Designing a nanobody against a peptidoglycan-recognition protein

The target is peptidoglycan-recognition protein SD-like isoform X3 from Macrosteles quadrilineatus.

Target sequence: MPQQKIPPEVNVISRTEWGALPPRGDVEPVTHPLEKVFITMDTASHPCYDKETCLGIVADLQKRHMTNDGAPDIRYNFLVGGDGNVYEGRGWHQKPQLAKEEKYFEDKSLDIAYIGTYEEDEEHLPVWELADVVYALMRDGERMNYLIFNEKHFTIQ

Starting nanobody, numbered sequentially along the chain: QVQLVESGGGSVQAGGSLRLSCAASGSTSSIKAMGWFRQAPGKEREGVAALTTKGGRTYYADSVKGRFTVSLDNAKNTVYLQMNSLKPEDTALYYCAAISSELLISRTGGFFDYWGQGTQVTVSA

This is the structural model for those sequences.
Amino acid sequence: MPQQKIPPEVNVISRTEWGALPPRGDVEPVTHPLEKVFITMDTASHPCYDKETCLGIVADLQKRHMTNDGAPDIRYNFLVGGDGNVYEGRGWHQKPQLAKEEKYFEDKSLDIAYIGTYEEDEEHLPVWELADVVYALMRDGERMNYLIFNEKHFTIQ
Amino acid sequence: QVQLVESGGGSVQAGGSLRLSCAASGSTSSIKAMGWFRQAPGKEREGVAALTTKGGRTYYADSVKGRFTVSLDNAKNTVYLQMNSLKPEDTALYYCAAISSELLISRTGGFFDYWGQGTQVTVSA
Repeated sequence: MPQQKIPPEVNVISRTEWGALPPRGDVEPVTHPLEKVFITMDTASHPCYDKETCLGIVADLQKRHMTNDGAPDIRYNFLVGGDGNVYEGRGWHQKPQLAKEEKYFEDKSLDIAYIGTYEEDEEHLPVWELADVVYALMRDGERMNYLIFNEKHFTIQ
Repeated sequence: QVQLVESGGGSVQAGGSLRLSCAASGSTSSIKAMGWFRQAPGKEREGVAALTTKGGRTYYADSVKGRFTVSLDNAKNTVYLQMNSLKPEDTALYYCAAISSELLISRTGGFFDYWGQGTQVTVSA
């Protein structure tokens, strides 16, 4: 019987690997464990289906957030590409920059963004597989005591 | 709150068919997807099939593609799993589950908010 494969650990592409610029100023830290997770779809990005393309999109996002939004860094803690990789944004230890309506939650939240518009496309993106990557990331955070993984505190944007 | 009640399980010989039903009741307007999971003794729970309530997009485990069909009757808030060409390895307790996000339909079921009690499917050689 074929076994459903869940990777033992998620593959996280570091800021160094995607060529992150240093933040402009201090990004405030969080106190662990985090109690809330936002799942965001970054509609300003095109979807990407290979690492090289995703690397470029993440680097461009950081620049746009710092330039256009006045943010000190890319706004998300982590990003998930259609290539199945996680891209390190602000990481586990820094506050995300949430939408204005959600700003109250920044000091207790993790923000994980899908790269690109979530519209199902028969050629690409089985959400079913990307959700597994998000789940694996959150299990890693729970194991490291960075996150309380509780369905009741899970929020979706 | 949402309640999920499965029915339609039973015993069948290999090659046979079964149709599972899962009726949802309660505060169902927030449900964005429903799915079927199964767990055999000594094994981890695995996703079988799922369906979004808007747009009707479907997902299937590789082991059931072409044999199983998930469908939804919105008027009855009922999701179905038509299981054809059943094999002994399909023997398991089948759970209906529901989730409030299309983005988190995971094959492990780890994000699913609501779960039924399960219905047994047994396929004899």

All structures and binding effects here are computer predictions, not measurements.

The first mutant puts Arg57Asn in the nanobody's CDR2 loop and Ser106Tyr in its CDR3. It scores far below the starting design, which remains the baseline, the best design so far. Arg57 rests against target Glu120, and Ser106 against Ala131 on a target helix. The mutant has no reliable modelled placement, but a tyrosine ring may be too large for the serine's space.

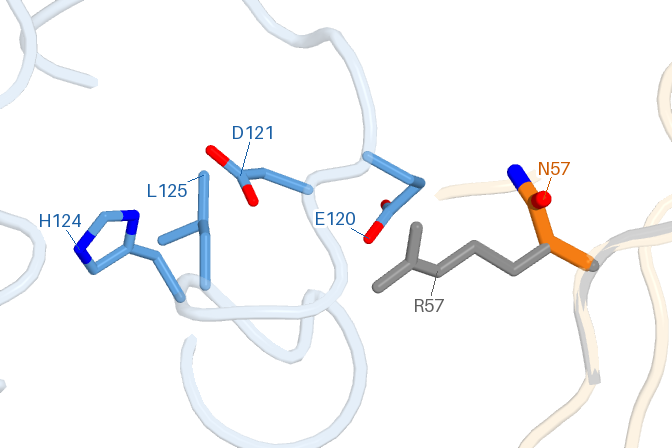
Arg57Asn overlaid on the baseline pose, with the old side chain gray, the new one orange and target Glu120 and His124 blue. Each close-up shows one of several predicted models, with close polar atoms joined by dashes; a bond that most other predictions lack is treated as absent in the text.

Combining Glu102Gln, Ser106Tyr and Arg107Tyr in CDR3 gives a large predicted loss. In the baseline, Glu102 only grazes target Val127, whereas Arg107 lies against target Trp128 and forms a salt bridge with Asp132. The new contacts are uncertain. Tyrosine cannot supply the positive charge, though the recurring Ser106Tyr is an equally plausible cause.

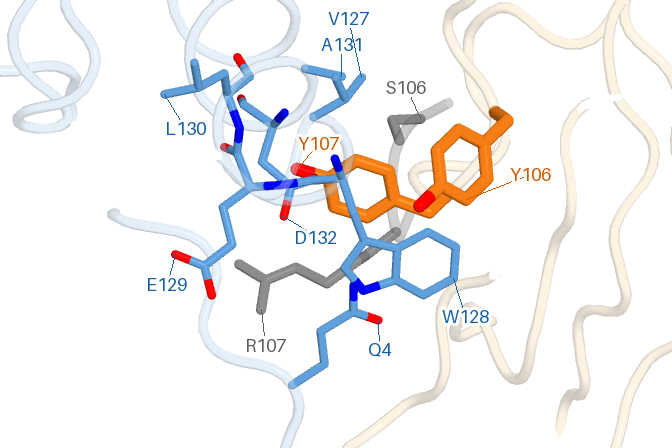
Arg107Tyr and Ser106Tyr overlaid on the baseline pose, near target Trp128, Ala131 and Asp132.

With Glu102Asp and Phe111Ile, the nanobody ranks far worse. Its CDR3 residue Phe111 normally nestles among target Val134, Tyr135, Met138, Phe149 and Phe154. No dependable pose emerges for the mutant. Isoleucine is hydrophobic too, but probably cannot cover this aromatic-rich patch as a flat ring does.

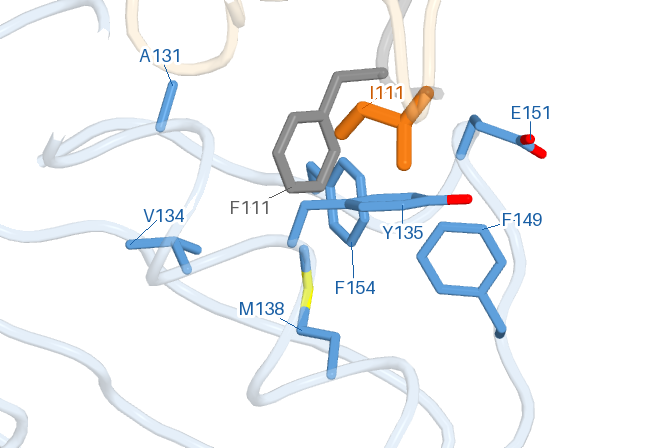
Phe111Ile among target Val134, Tyr135, Met138, Phe149 and Phe154.

Tyr59Thr, Thr108Asp and Phe111His together are predicted to be very harmful. Baseline Tyr59, in CDR2, hydrogen-bonds to target Glu120 and touches Val127 and Trp128, while Thr108 meets target Tyr135. Without a trustworthy new pose, chemistry is the only guide: threonine has less reach, aspartate brings negative charge near target Asp132, and histidine makes the ring at 111 more polar.

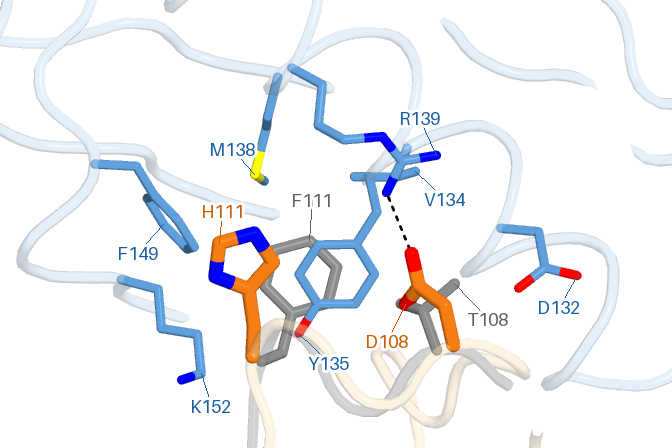
Phe111His and Thr108Asp with target Asp132, Tyr135, Met138 and Phe149.

The CDR3 pair Ser101Leu and Thr108Pro makes a much poorer predicted binder. The original residues touch target Ile156 and Tyr135, respectively, and their replacements cannot be placed with confidence. Proline restricts the backbone and removes its amide hydrogen, which could distort the loop, while leucine may crowd its neighbours.

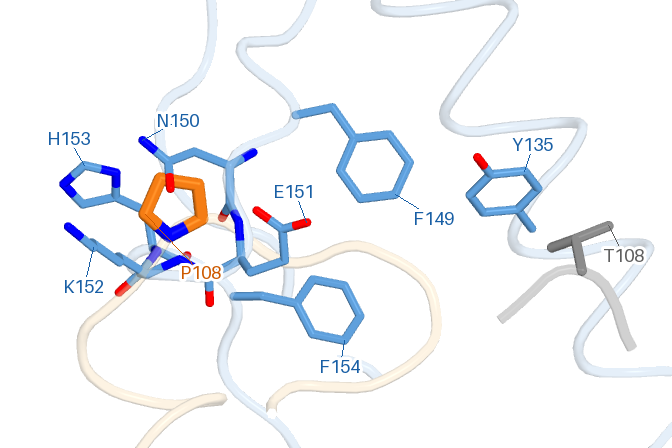
Thr108Pro overlaid on the baseline pose, with target Tyr135, Phe149 and Phe154.

Arg107Asn with Thr108Ser brings a predicted gain and becomes the baseline. Asn107 gives up the salt bridge to target Asp132 but keeps a backbone hydrogen bond there, and adds a backbone-to-backbone bond with target Trp128. Ser108 trades contact with target Tyr135 for hydrogen bonds to Asp132. Elsewhere, Arg57 loses its packing against target Glu120, and Tyr59 its hydrogen bond to it. Better hydrogen bonding along the helix may outweigh these losses, although neither substitution can be credited alone.

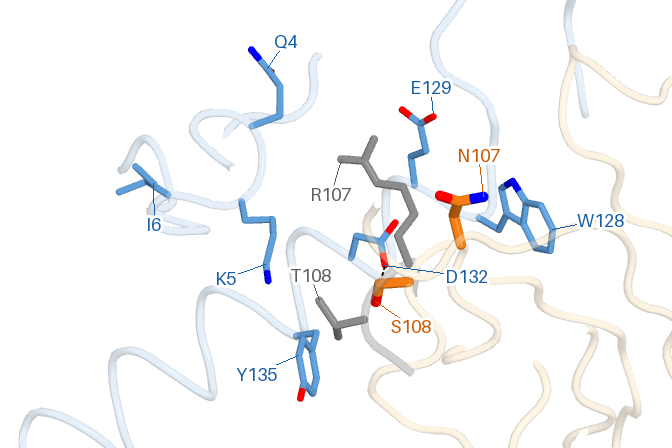
Arg107Asn and Thr108Ser beside target Trp128, Asp132 and Tyr135.

On this background, Tyr59Phe, Leu104Phe and Ser106Asn score far below the baseline. Positions 59 and 106 keep their partners. Leu104, however, reaches target Ile39, Phe154 and Ile156, and Phe104 retains only Ile39. Backbone hydrogen bonds from the nanobody's Leu103 and Asn107 to target Tyr114 and Trp128 also disappear, suggesting that the larger side chains unseat CDR3.

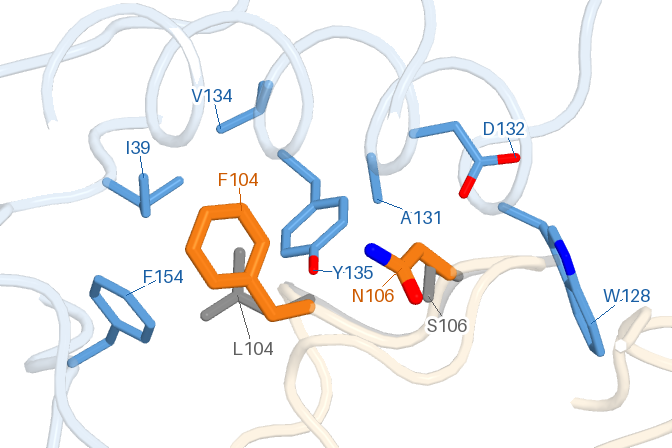
Leu104Phe and Ser106Asn with target Ile39, Ala131 and Phe154.

A mutant carrying Tyr59Trp, Leu103Phe and Asn107Ile ranks much worse. Trp59 loses target Val127, Phe103 loses target Ile39, and Ile107 lacks the backbone bond to target Trp128. Phe111 picks up target Ala131, apparently without compensating. Extra hydrophobic surface seems to be of little use when its shape does not match.

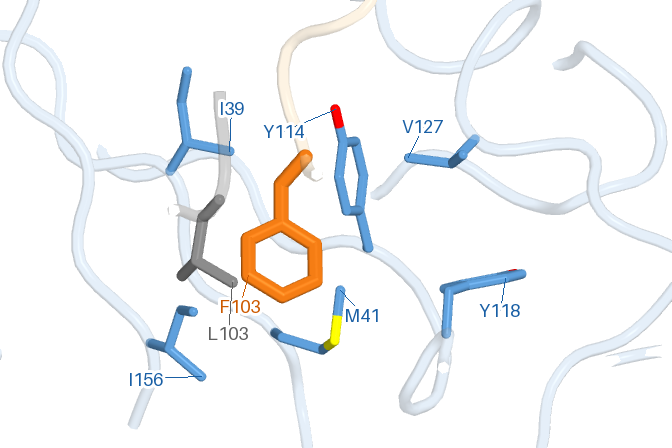
Leu103Phe among target Ile39, Met41, Tyr114 and Ile156.

Ser106Leu and Asp113Lys, both in CDR3, produce a large predicted loss. Asp113 lies near the like-charged target Glu151, so reversing its charge looks attractive on paper, yet the mutant finds no convincing pose. Leucine may be too bulky against target Ala131, consistent with the other enlargements of Ser106, but the two effects cannot be separated.

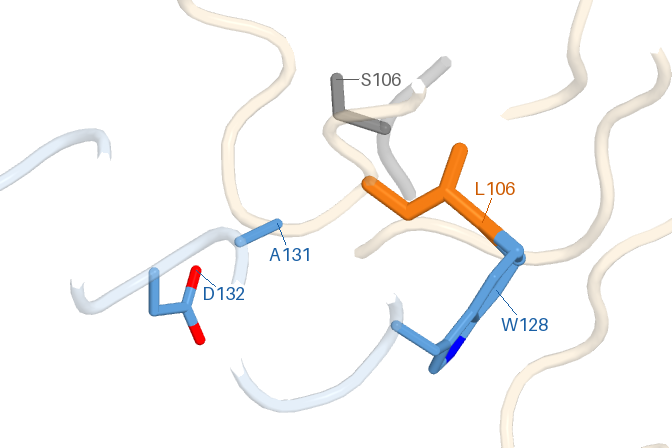
Ser106Leu beside target Trp128, Ala131 and Asp132.

Pairing Asn107Val with Gly110Tyr is predicted to be strongly harmful. Val107 keeps its interactions with target Trp128 but drops the backbone bond to Asp132. Tyr110 leans on target Tyr135, which glycine hardly reached, and Asp113 gains a salt bridge to target Lys152. Meanwhile, Ser101 and Leu103 leave target Ile156, and Phe111 leaves target Phe149. The new contacts may come at the expense of the loop's overall fit.

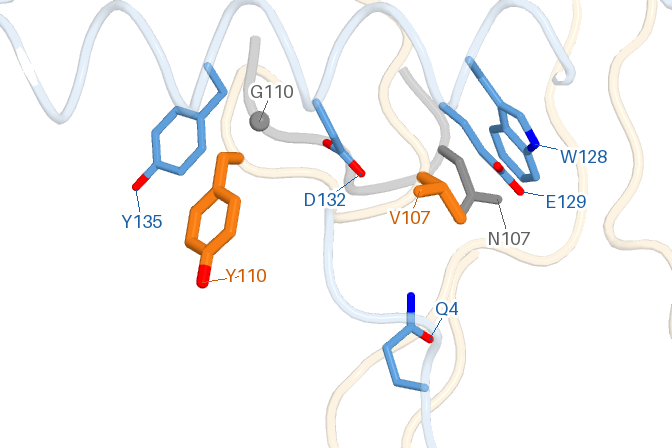
Asn107Val and Gly110Tyr with target Trp128, Asp132 and Tyr135.

Arg57Leu, Asn107Leu and Ser108Asn yield a far poorer predicted binder. Position 57 loses only marginal contacts, and Leu107 preserves those of asparagine. Asn108 touches target Tyr135 and keeps the backbone bond to Asp132, but lacks serine's additional hydrogen bond to it. That loss may matter, as may the withdrawal of Leu103 from target Ile39 and Ile156.

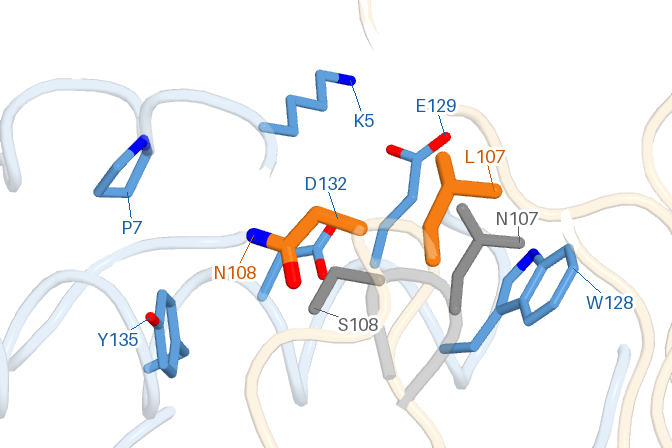
Asn107Leu and Ser108Asn near target Trp128, Asp132 and Tyr135.

The combination of Arg57Lys, Phe111Asn and Asp113Asn scores far below the baseline. Its binding geometry is unresolved. The change at 57 conserves charge and the one at 113 removes a possible repulsion, so suspicion falls on Phe111Asn, which offers a small polar amide to the hydrophobic patch around target Met138.

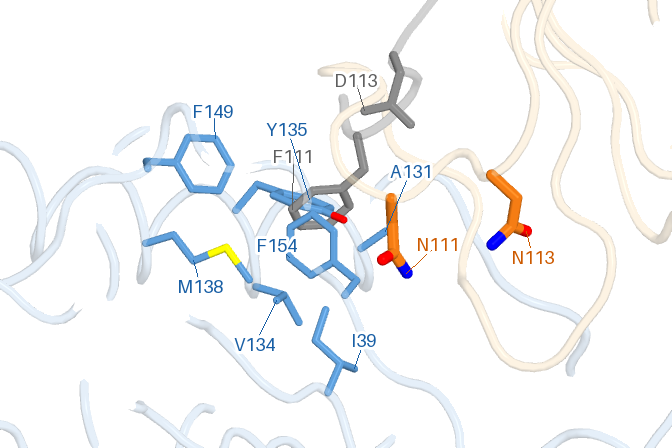
Phe111Asn and Asp113Asn with target Val134, Tyr135, Met138 and Phe149.

Introducing Leu104Arg, Phe111Leu and Asp113Gly leads to a steep predicted loss. The new interface cannot be modelled reliably, and each substitution is a possible cause. Arginine puts charge where leucine met the nonpolar target Ile39, Phe154 and Ile156, position 111 loses its ring, and glycine may loosen the base of CDR3.

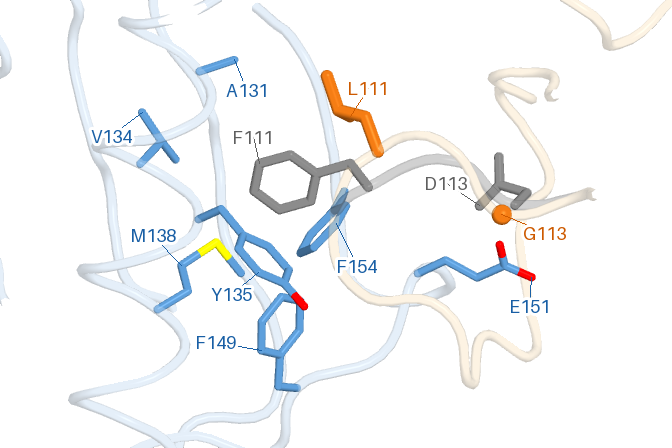
Phe111Leu and Asp113Gly overlaid on the baseline pose, near target Tyr135, Phe149 and Glu151.

With Leu103Trp and Gly110Met, the design ranks far worse. Trp103 keeps target Met41 but exchanges Ile39 and Ile156 for Glu119 and Phe154. Met110 reaches target Tyr135 and Phe149, while Phe111 loses target Phe154 and Asn107 loses its backbone bond to target Trp128. As with phenylalanine at 103, a larger ring appears to fit poorly beside target Ile39.

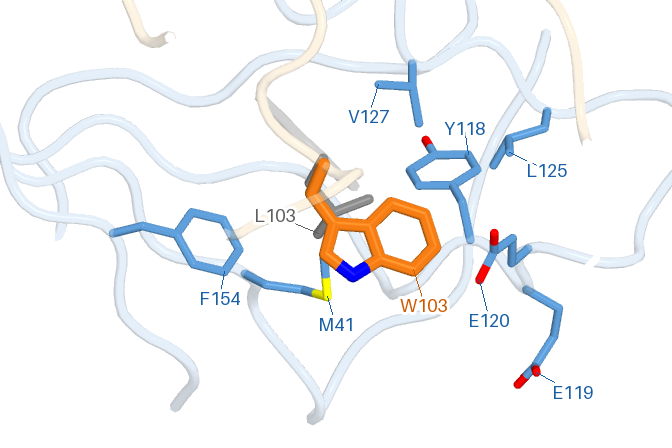
Leu103Trp near target Met41, Glu119 and Phe154, with the baseline nanobody overlaid on the new pose.

Leu104Trp plus Asn107Ile is predicted to be very harmful. No credible pose shows what replaces the old contacts. Tryptophan may overfill leucine's place by target Ile39, Phe154 and Ile156, and isoleucine, branched close to the backbone, may hinder the loop's approach to target Trp128.

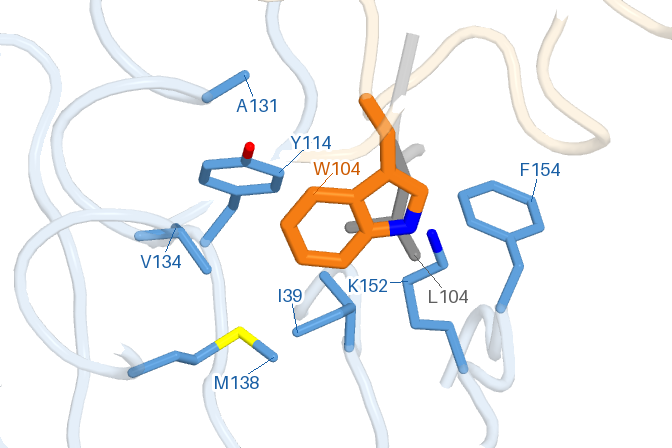
Leu104Trp among target Ile39, Tyr114, Val134 and Phe154.

The mutant with Ser101Asn, Glu102Asp and Asn107Lys scores above the baseline and replaces it. Lys107 keeps the packing and backbone bond with target Trp128, but loses the bond to Asp132 and makes no salt bridge. Asn101 leaves target Ile156 and only brushes Gln157, while Asp102 grazes target Val127. Elsewhere, Arg57 now touches and hydrogen-bonds to target His124, Ile105 gains target Val127, and Phe111 loses target Phe154. The substituted residues' own contacts do not explain the gain, which may reflect a resettling of the loops.

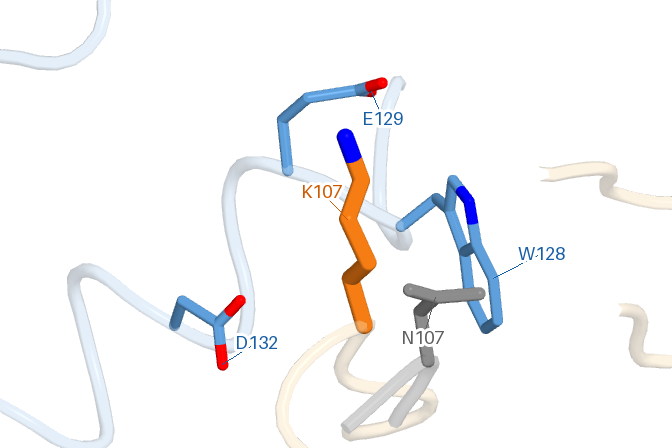
Asn107Lys beside target Trp128, Glu129 and Asp132.

Adding Ala50Lys and Tyr59Phe in CDR2 and Phe112Ile in CDR3 gives a much poorer predicted binder. Lys50 stays against target Trp128 and forms a salt bridge with Glu120, while Phe59 trades target Val127 for Glu120 and Pro126. Further polar contacts appear elsewhere, but Arg57 loses target His124 and Ile105 loses target Val127. Position 112 has no stable target contact in either form, so any effect there probably acts through loop structure. New salt bridges do not guarantee a predicted gain.

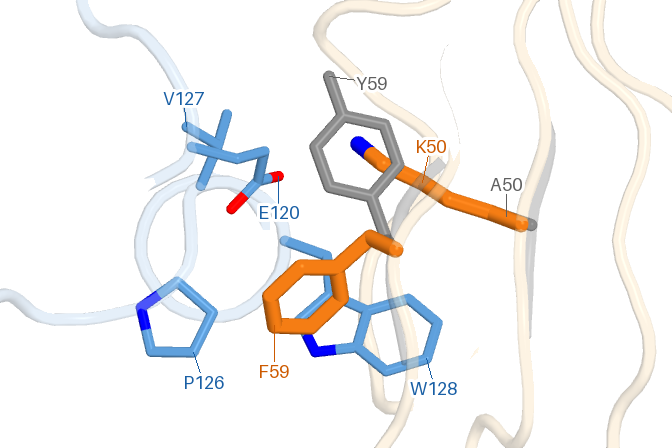
Tyr59Phe and Ala50Lys near target Glu120, Pro126 and Trp128, with the baseline nanobody overlaid on the new pose.

The best design overall differs from the start by Ser101Asn, Glu102Asp, Arg107Lys and Thr108Ser. It ranks far better than the starting nanobody, and its interface is predicted with confidence.

Final sequence: QVQLVESGGGSVQAGGSLRLSCAASGSTSSIKAMGWFRQAPGKEREGVAALTTKGGRTYYADSVKGRFTVSLDNAKNTVYLQMNSLKPEDTALYYCAAISNDLLISKSGGFFDYWGQGTQVTVSA

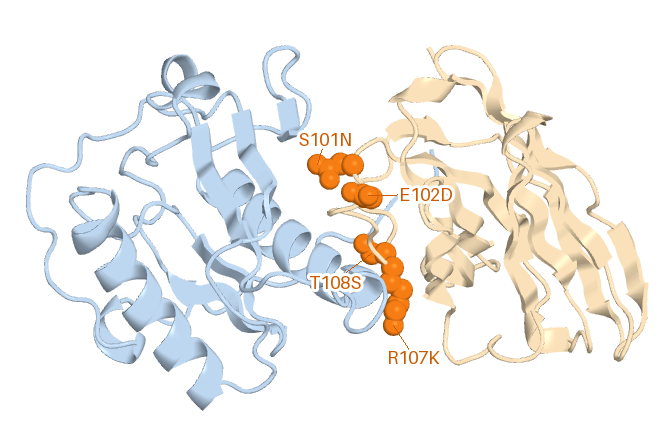
The final complex, with the target pale blue, the nanobody pale orange and the substituted side chains as orange spheres.

The predictions favor a binder whose CDR3 carries the interface, although substitutions always came in groups and preferences at single positions are inferred. Leucines at 103 and 104 suit the surface around target Ile39, with 103 also making a backbone hydrogen bond to target Tyr114. Phenylalanine at 111 suits the patch of target Val134, Tyr135, Met138 and Phe149. Along the helix, the models favor Ile105 against target Val127 and Trp128, a small Ser106 against target Ala131, and Ser108 hydrogen-bonded to target Asp132. Position 107 accepts asparagine or lysine, each bonded through its backbone to target Trp128.

Support comes from CDR2, with Ala50 and Tyr59 on target Trp128 and Arg57 on target His124, and from framework residues touching the target's N-terminus. The predictions argue against enlarging nanobody positions 103, 104, 106 or 110, replacing Phe111, or pursuing extra salt bridges at the cost of existing packing and backbone hydrogen bonds.